A lone phenylalanine sits among the acidic side chains of a helix in this target, a zinc-binding protein from Desulfosporosinus. The binder is a nanobody that lies across that helix and a neighboring strand. All structures and binding effects here are computed predictions, and they may be mistaken.

Target sequence: MKIGIVACSGASNTGILTTKASLKALSKDENLGIVCAMGIPLGLENIVTNAKKHDKFIALNGCELQCATKALATIELKPDQNVVLTKDLNIAKNKNYDEETHLEEVVEFVLDAARSLKEE

Starting nanobody: EVQLAESGGGLVEPGGSLRLSCAASGRTSSIRKMGWGRQAPGKQRELVATISPSGKGFYVDSVKGRFTISRDNAKNTVYLQMNSLKPEDTAVYYCNALTLQPDGFFENSWGQGTQVTVSS

Folding the sequences together gives this model.
């Protein structure tokens, strides 16, 4: 089973945190892959084709704008789990881009999400 | 939906201990994270401890080393062991559950709260 993570690359601590957490989770679960969030709405054929090779999707959004989720929607895909760090995990949004106070909690959440999707 | 019932609050002297319990009922299979928040008078509610499905606990700095979160999966119950209590720990403590909805979105549920008062 291949599980695609679509992360936010936004200009906030929570946006950067989605990418940092995705990379750490990827190193701990071989079923996880990173799907390029920018190439999908740009319609880049190689990126869209790669995205569609995944069986399940986790959208990891930094804030309620949900850019990762909206990116998937441009190719008519819905994430199997739609995570919003501010709303769902109560992580305050700010401009301290290198703050990692919540990093291990987000990594654990992503790993648990992947495990849950594999058990379906 | 998910219903949360807290117990174990009370009045305790500084340095004392309390153990809070939260029993979850209803659609408990949808729970992906549980935790404890607290709200002091005139302040916003803050999560102070969370626990993953695998039993890993995460804490804010102000309670780290003093509070321990744990769970009994068979009973769908989460505990908060509070040691070395301080007057600044005085608050209403709320059980929290994060549930995965059928559409892939998450929702936070909160219990009714249990009062913890630390005073001499």
């Amino acid at each position: 089973m291949k599980i695609g993570i679509v992360a936010c690359s936004g200009a906030s601590n929570t946006g950067i945190l989605t990418t940092k957490a995705s990379l750490k989770a990827l190193s701990k679960d071989e079923n996880l892959g990173i799907v390029c969030a920018m190439g999908i709405p740009l319609g880049l054929e190689n990126i869209v084709t790669n995205a569609k090779k995944h069986d399940k999707f986790i959208a990891l959004n930094g804030c309620e704008l949900q850019c990762a989720t909206k990116a998937l929607a441009t190719i008519e895909l819905k994430p199997d789990q739609n995570v919003v760090l501010t709303k769902d995990l109560n992580i305050a949004k700010n401009k301290n881009y290198d703050e990692e106070t919540h990093l291990e909690e987000v990594v654990e959440f992503v790993l648990d999400a992947a495990r849950s999707l594999k058990e379906e | 939906e998910v219903q949360l019932a807290e117990s174990g609050g009370g009045l305790v002297e500084p340095g004392g201990s309390l153990r809070l319990s939260c029993a979850a009922s209803g659609r408990t299979s949808s729970i992906r994270k549980m935790g404890w928040g607290r709200q002091a008078p005139g302040k916003q509610r803050e999560l102070v401890a969370t626990i993953s499905p695998s039993g890993k606990g995460f804490y804010v700095d102000s309670v780290k080393g003093r509070f321990t979160i744990s769970r009994d999966n068979a009973k769908n119950t989460v505990y908060l062991q509070m040691n070395s209590l301080k007057p600044e720990d005085t608050a209403v403590y709320y059980c929290n559950a994060l549930t995965l909805q059928p559409d892939g979105f998450f929702e936070n549920s909160w219990g009714q709260g249990t009062q913890v008062t630390v005073s001499s």

Residues are numbered sequentially along each chain, without an antibody numbering scheme. The phenylalanine is the target's F109, touched at the start by the binder's K33, L98 and F106. The binder's CDR2 faces the acidic target residues E104, E105, E108 and D112, while CDR3 runs along target Q81 to V83 and reaches K87 and D88. Each variant is built on the best design so far, called the reference, and compared with it.

## Positions 104 and 106

What happens when CDR3 receives G104Q/F106L? The predicted effect is strongly negative. Binder Q104 keeps the glycine's backbone hydrogen bond to target N82 and adds contact with D80. The leucine at 106 still meets target V83, D88 and F109, but loses the ring's reach to Q81 and N82. This variant alone cannot divide the cost between the two replacements.

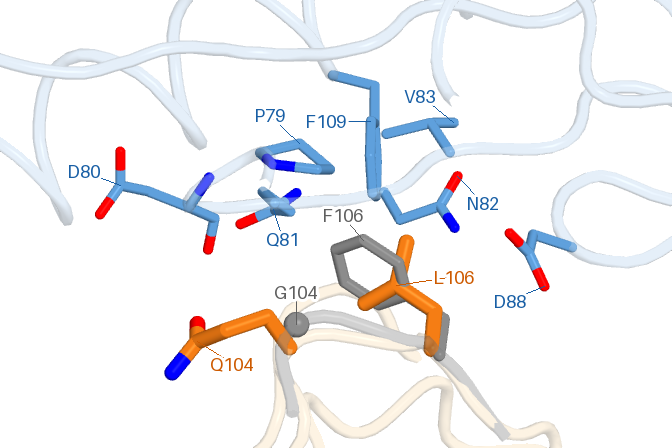
G104Q/F106L near target D80, Q81, N82, V83 and F109, with old side chains gray, new ones orange and target residues blue. Throughout, dashed lines are the polar contacts of just the one model drawn; only those that persist from model to model count as bonds in the text.

## Leucine at 106

How does F106L fare by itself? Its predicted effect is negative. Leucine keeps most of the phenylalanine's neighbors but leaves target N82, and hydrogen bonds from binder T50 to target E105 and from binder N108 to the K87 backbone disappear. A smaller side chain probably fills this space less well. The pair fared worse still, which suggests that G104Q added a cost of its own.

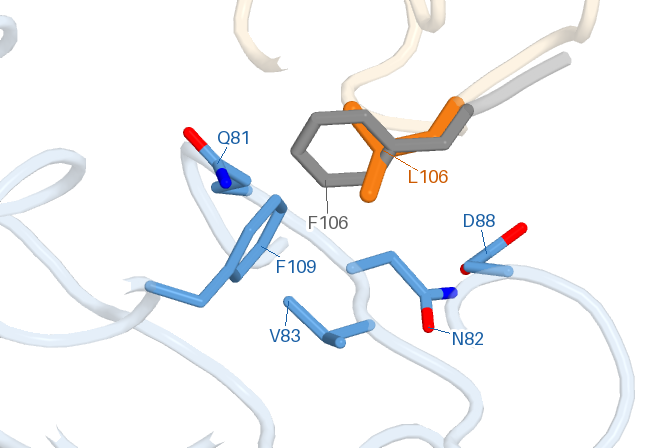
F106L beside target Q81, N82, V83, D88 and F109.

## Arginine at 33

Does K33R, which keeps the charge in CDR1, make a difference? It does, and the predicted effect is positive. The lysine simply rested against target L89 and F109. Arginine gives up F109 but stays on L89, hydrogen bonds to the L89 backbone and to N90, and forms a salt bridge with E105. Its broad guanidinium group can serve several oxygen atoms at once, a likely reason for the gain. K33R joins the reference.

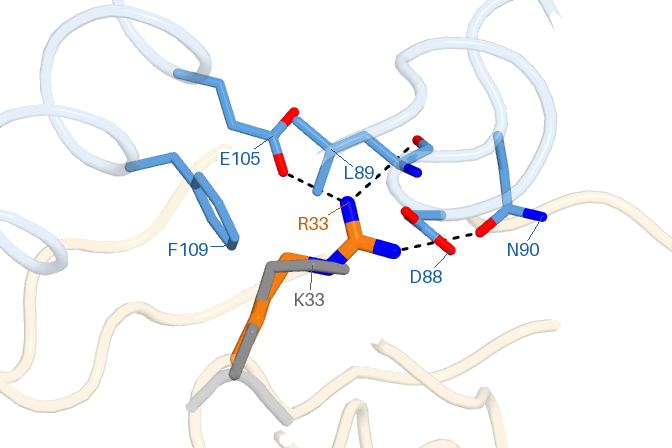
K33R among target D88, L89, N90, E105 and F109.

## Aspartate at 50

What does T50D do in CDR2? The predicted effect is negative. Threonine hydrogen bonds to target E105, whereas aspartate places a negative charge beside that glutamate. Binder R33 also loses its hold on target L89 and N90. Repulsion and a disturbed arginine plausibly both contribute.

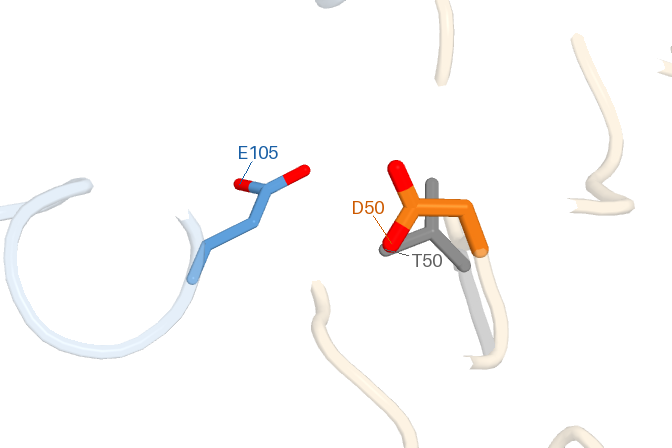
T50D next to target E105.

## Proline at 100

How does CDR3 take L100P? The predicted effect is negative, and large. Leucine lies against target Q81, while proline makes no lasting contact with the target. Proline also restricts the backbone and lacks an amide hydrogen, so the cost may involve the shape of the loop as well as the missing contact.

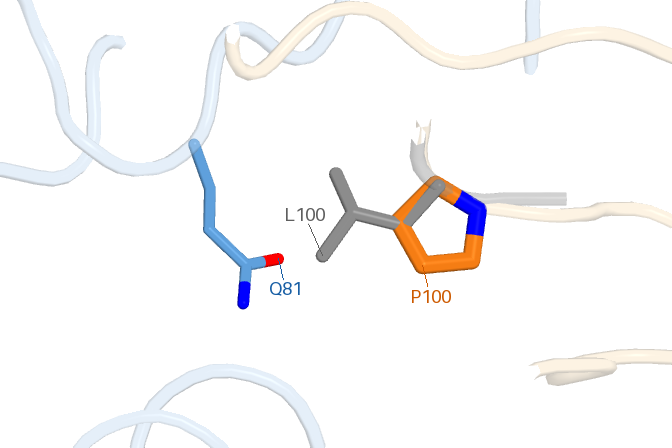
L100P near target Q81.

## Positions 58 and 98

What if an aromatic ring leaves one position and arrives at another, in F58L/L98Y? This variant has a strongly negative predicted effect. In the reference, binder F58 lies over target E104, E105 and E108, and binder L98 meets D88 and F109. The variant cannot be placed reliably on the target, so there are no new contacts to interpret, and neither replacement can be singled out from this result.

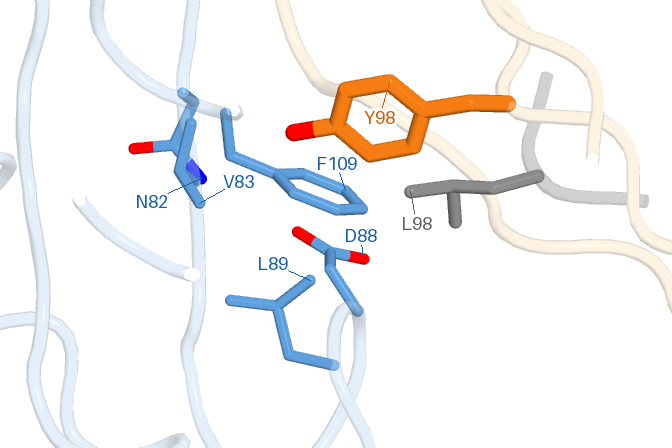
L98Y with target N82, V83, D88, L89 and F109.

## Glutamate at 100

What comes of putting a charge in CDR3 with L100E? Here the predicted effect is strongly negative. Glutamate trades the leucine's packing on target Q81 for a hydrogen bond to it, but comes close to the target's E120. Repulsion may outweigh the new bond. Since uncharged proline also fares poorly, losing the leucine itself may be part of the cost.

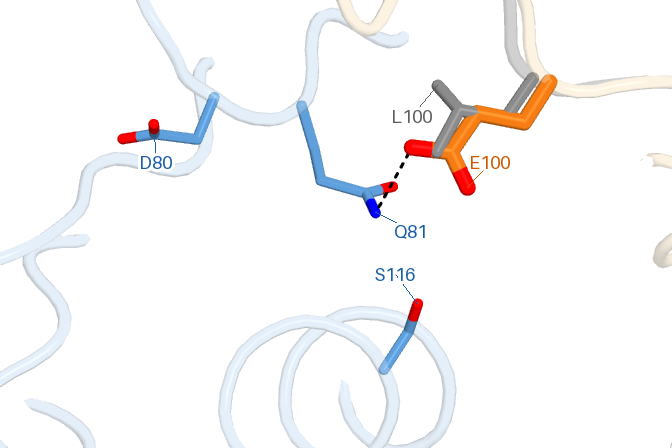
L100E near target D80, Q81 and S116.

## Tyrosine at 32

How does R32Y in CDR1 turn out? The predicted effect is large and negative. The arginine only grazes target D112 and S116, whereas tyrosine packs against F109, D112 and A113 and hydrogen bonds to the helix backbone. Meanwhile, binder R33 loses its hydrogen bonds to target L89 and N90. The ring may win its contacts at its neighbor's expense, and it also removes a positive charge facing an acidic surface.

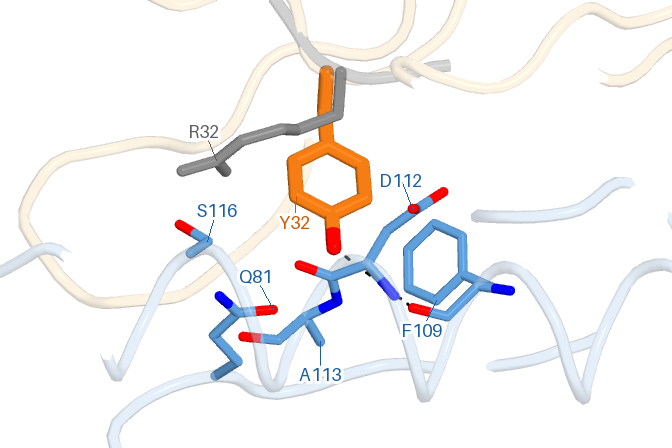
R32Y among target Q81, F109, D112, A113 and S116.

## Asparagine at 58

Does a polar side chain, introduced by F58N, suit the acidic helix? No, the predicted effect is strongly negative. Phenylalanine spans target E104, E105 and E108, but asparagine only brushes E105, and binder S52 comes away from E108. Glutamates have nonpolar stems behind their charged tips, and a broad ring probably covers these as a short amide cannot.

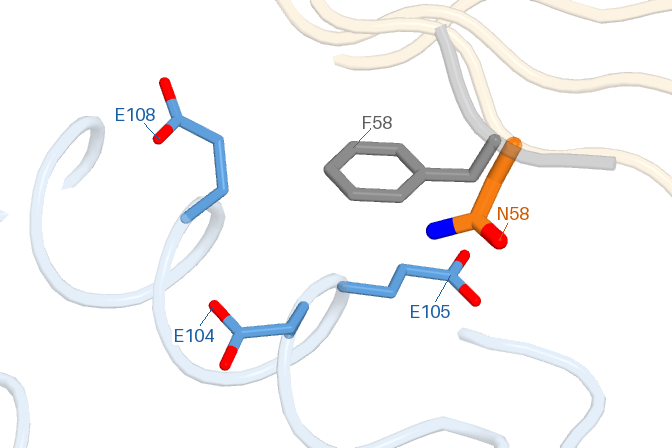
F58N beside target E104, E105 and E108.

## Serine at 50

How much does removing a methyl group, in T50S, matter? A great deal: the predicted effect is strongly negative. Serine keeps the hydrogen bond to target E105, and the only loss seen is binder S52's contact with E108, so the contacts hardly explain the size of the drop. Both serine and aspartate lack threonine's branched shape, which may help organize this part of the binder.

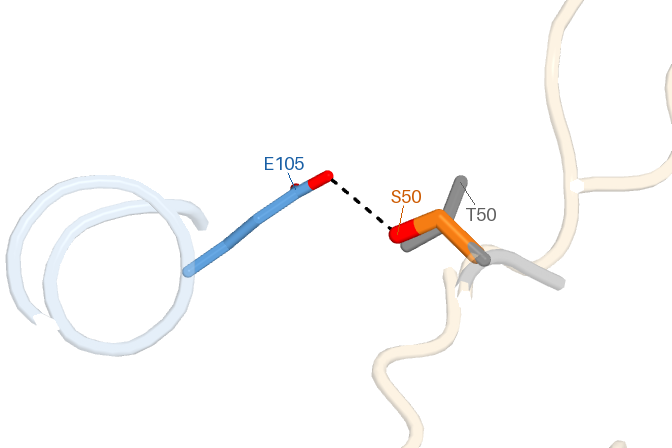
T50S next to target E105.

## Leucine at 58

What does F58L do without L98Y? Alone, it has a strongly negative predicted effect. Leucine touches target E105 but no longer E104 or E108. Hydrogen bonds from binder R33 to target L89 and N90, and from binder T50 to E105, are lost, and a new salt bridge from binder K56 to E104 does not make up the difference. Nonpolar character without the ring's breadth seems insufficient. F58L could thus account for the earlier pair's result, leaving L98Y unresolved.

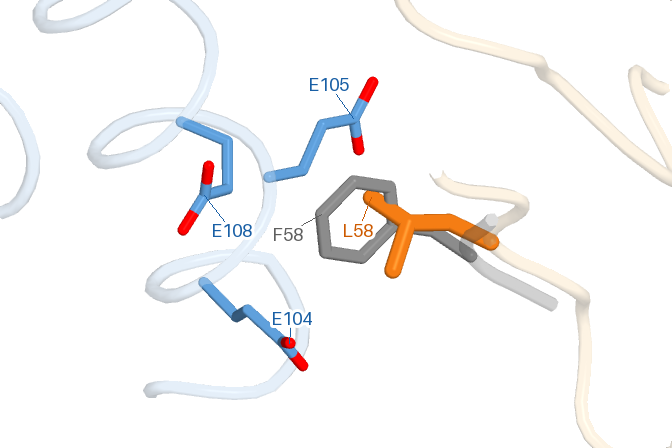
F58L beside target E104, E105 and E108.

## Serine at 106

What follows from F106S? The predicted effect is negative by a wide margin. The backbone hydrogen bond to target K87 survives, as it needs no particular side chain, but all the packing on Q81, N82, V83, D88 and F109 goes. Serine costs more than leucine did, consistent with a space that needs nonpolar bulk.

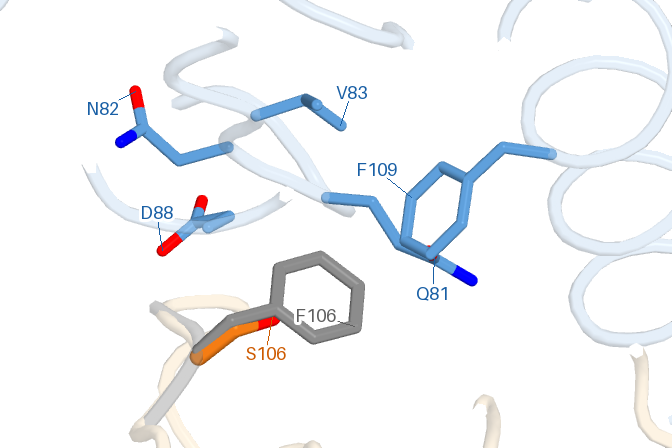
F106S with target Q81, N82, V83, D88 and F109.

## Positions 53 and 103

How does P53L/D103Y, spanning CDR2 and CDR3, compare? Together, these replacements have a positive predicted effect. Binder L53 stays against target D112 and adds a backbone hydrogen bond to it, using an amide hydrogen that proline lacks. Binder Y103 gives up the aspartate's backbone bond to target K78 and only skims P79, while binder R32 settles against F109. The new bond could help, as could shedding a negative charge near an acidic target, but the two replacements are not separated. Both enter the reference.

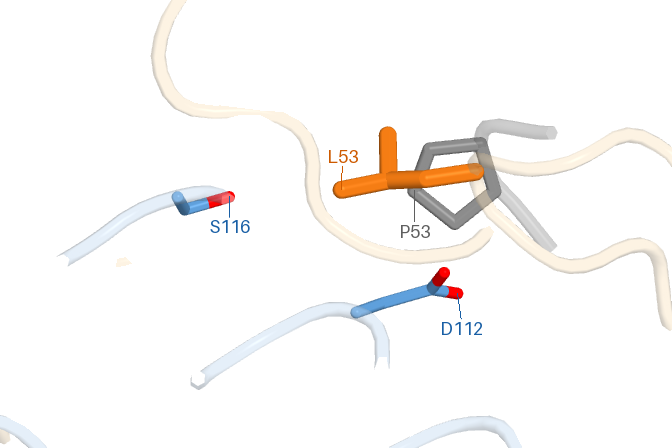
P53L near target D112 and S116.

## Glycine at 98

What happens when L98G removes a side chain from CDR3? A large negative effect is predicted. The leucine nestles against target D88 and F109, and without it the model finds no dependable binding arrangement. Glycine may leave a gap beside F109 and loosen the loop, though there is no reliable structure to confirm this.

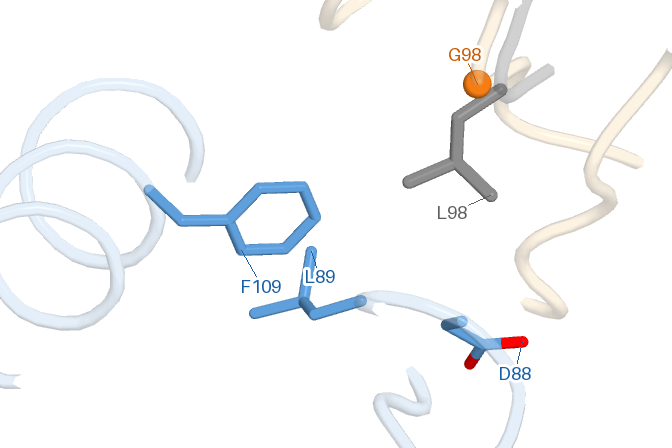
L98G with target D88, L89 and F109.

## Asparagine at 34

What about M34N, at the end of CDR1? The predicted effect is positive. Neither methionine nor asparagine holds a contact with the target. Elsewhere, binder S54 gains a hydrogen bond to target D112, and binder R32 leaves F109. Position 34 usually points into a nanobody's core, so a subtle shift of the loops is possible, but the contacts offer no direct explanation. M34N is carried into the reference.

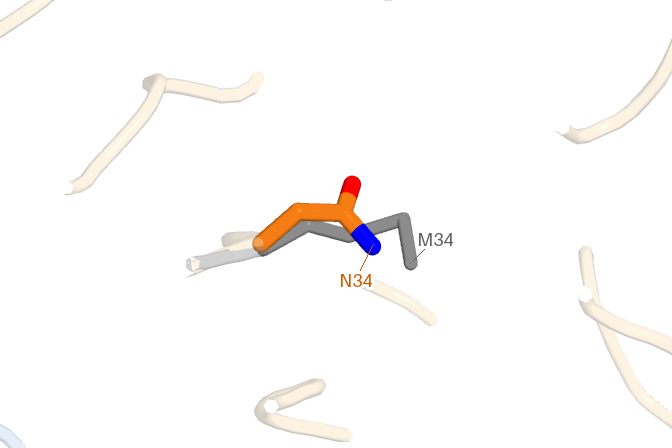
M34N, with no target residue close enough to be drawn.

## Positions 58 and 104

How does the reference respond to F58N/G104T? The predicted effect is strongly negative. Before the change, binder F58 covers the helix glutamates and binder G104 pairs with the backbone of target N82. Afterward, no trustworthy placement emerges. F58N was already very costly on an earlier reference, so this says little about threonine at 104.

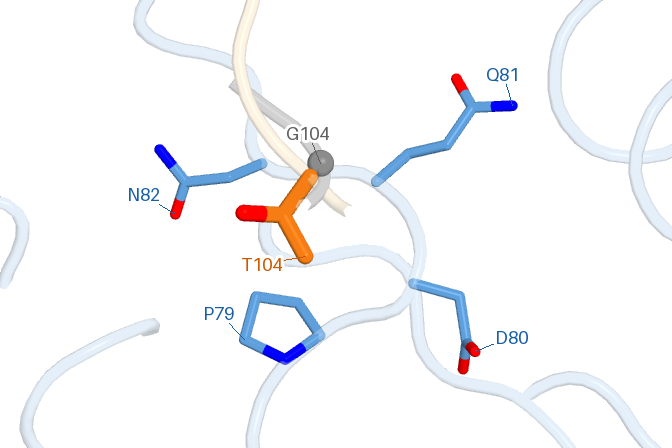
G104T near target P79, D80, Q81 and N82.

## Threonine at 106

What does F106T bring to the interface? Its predicted effect is large and negative. Threonine keeps the backbone bond to target K87 and adds hydrogen bonds to D88 and the N82 backbone, but the ring's packing, including that on V83 and F109, is gone. As with serine, a small polar group appears to be a poor substitute for a broad nonpolar surface, even when it finds partners.

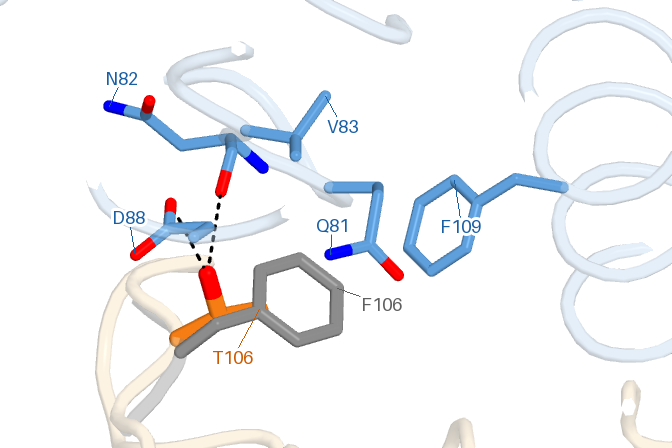
F106T among target Q81, N82, V83, D88 and F109.

## Tyrosine at 58

What does the extra hydroxyl of F58Y do? The predicted effect is negative. Tyrosine stays on target E104 and E105 but loses E108, and its hydroxyl gains no hydrogen bond. The drop is smaller than those for leucine and asparagine on an earlier reference, suggesting that the ring matters and fits best unadorned.

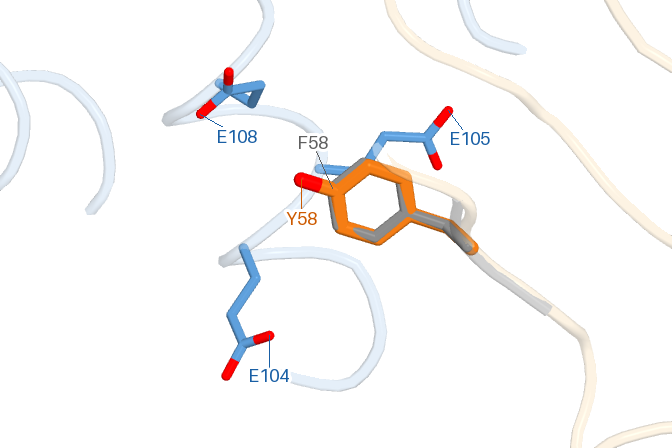
F58Y beside target E104, E105 and E108.

## Valine at 100

How does the shorter nonpolar side chain of L100V fare? This variant has a negative predicted effect. By now the leucine only grazes target Q81, and valine has no stable target contact. So small a change in contact explains little. With proline and glutamate also unfavorable, leucine may be supporting the shape of CDR3.

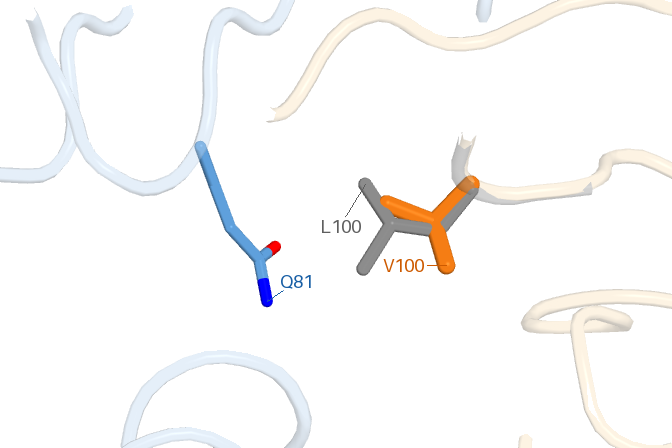
L100V near target Q81.

## What the predictions favor

The best design carries K33R/M34N/P53L/D103Y. It is predicted to bind far better than the starting nanobody, and its interface is modelled with confidence.

Final nanobody: EVQLAESGGGLVEPGGSLRLSCAASGRTSSIRRNGWGRQAPGKQRELVATISLSGKGFYVDSVKGRFTISRDNAKNTVYLQMNSLKPEDTAVYYCNALTLQPYGFFENSWGQGTQVTVSS

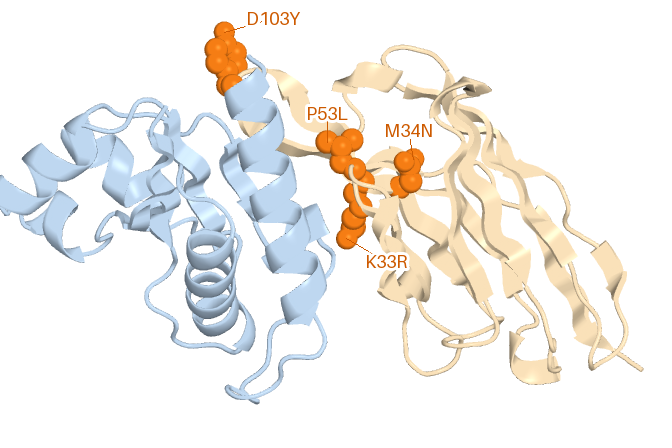
The whole final complex, with the target pale blue, the binder pale orange and the side chains that differ from the start as orange spheres.

The predictions favor nonpolar cover around the target's F109, from phenylalanine at binder position 106 and leucine at 98. Along the acidic helix, they favor phenylalanine at 58 over the glutamate stems, threonine at 50 bonded to target E105, and arginine at 33 linking E105 to L89 and N90. Binder L53 and S54 hydrogen bond to target D112, and binder K56 forms a salt bridge with E108.

In CDR3, the favored design keeps glycine at 104, paired with the backbone of target N82, and leucine at 100. It also keeps arginine at 32 in CDR1. The support for L53 and Y103 applies only to the pair, and the benefit of N34 remains unexplained.

The changes to avoid, according to these predictions, are shrinking the rings at 58 and 106, stripping the side chain from 98, placing acidic residues near the target's glutamates, and adding contacts at the expense of R33's hydrogen bonds. Even conservative replacements at 50, 58 and 100 are disfavored, which suggests that this target asks for closely matched shape as well as suitable chemistry.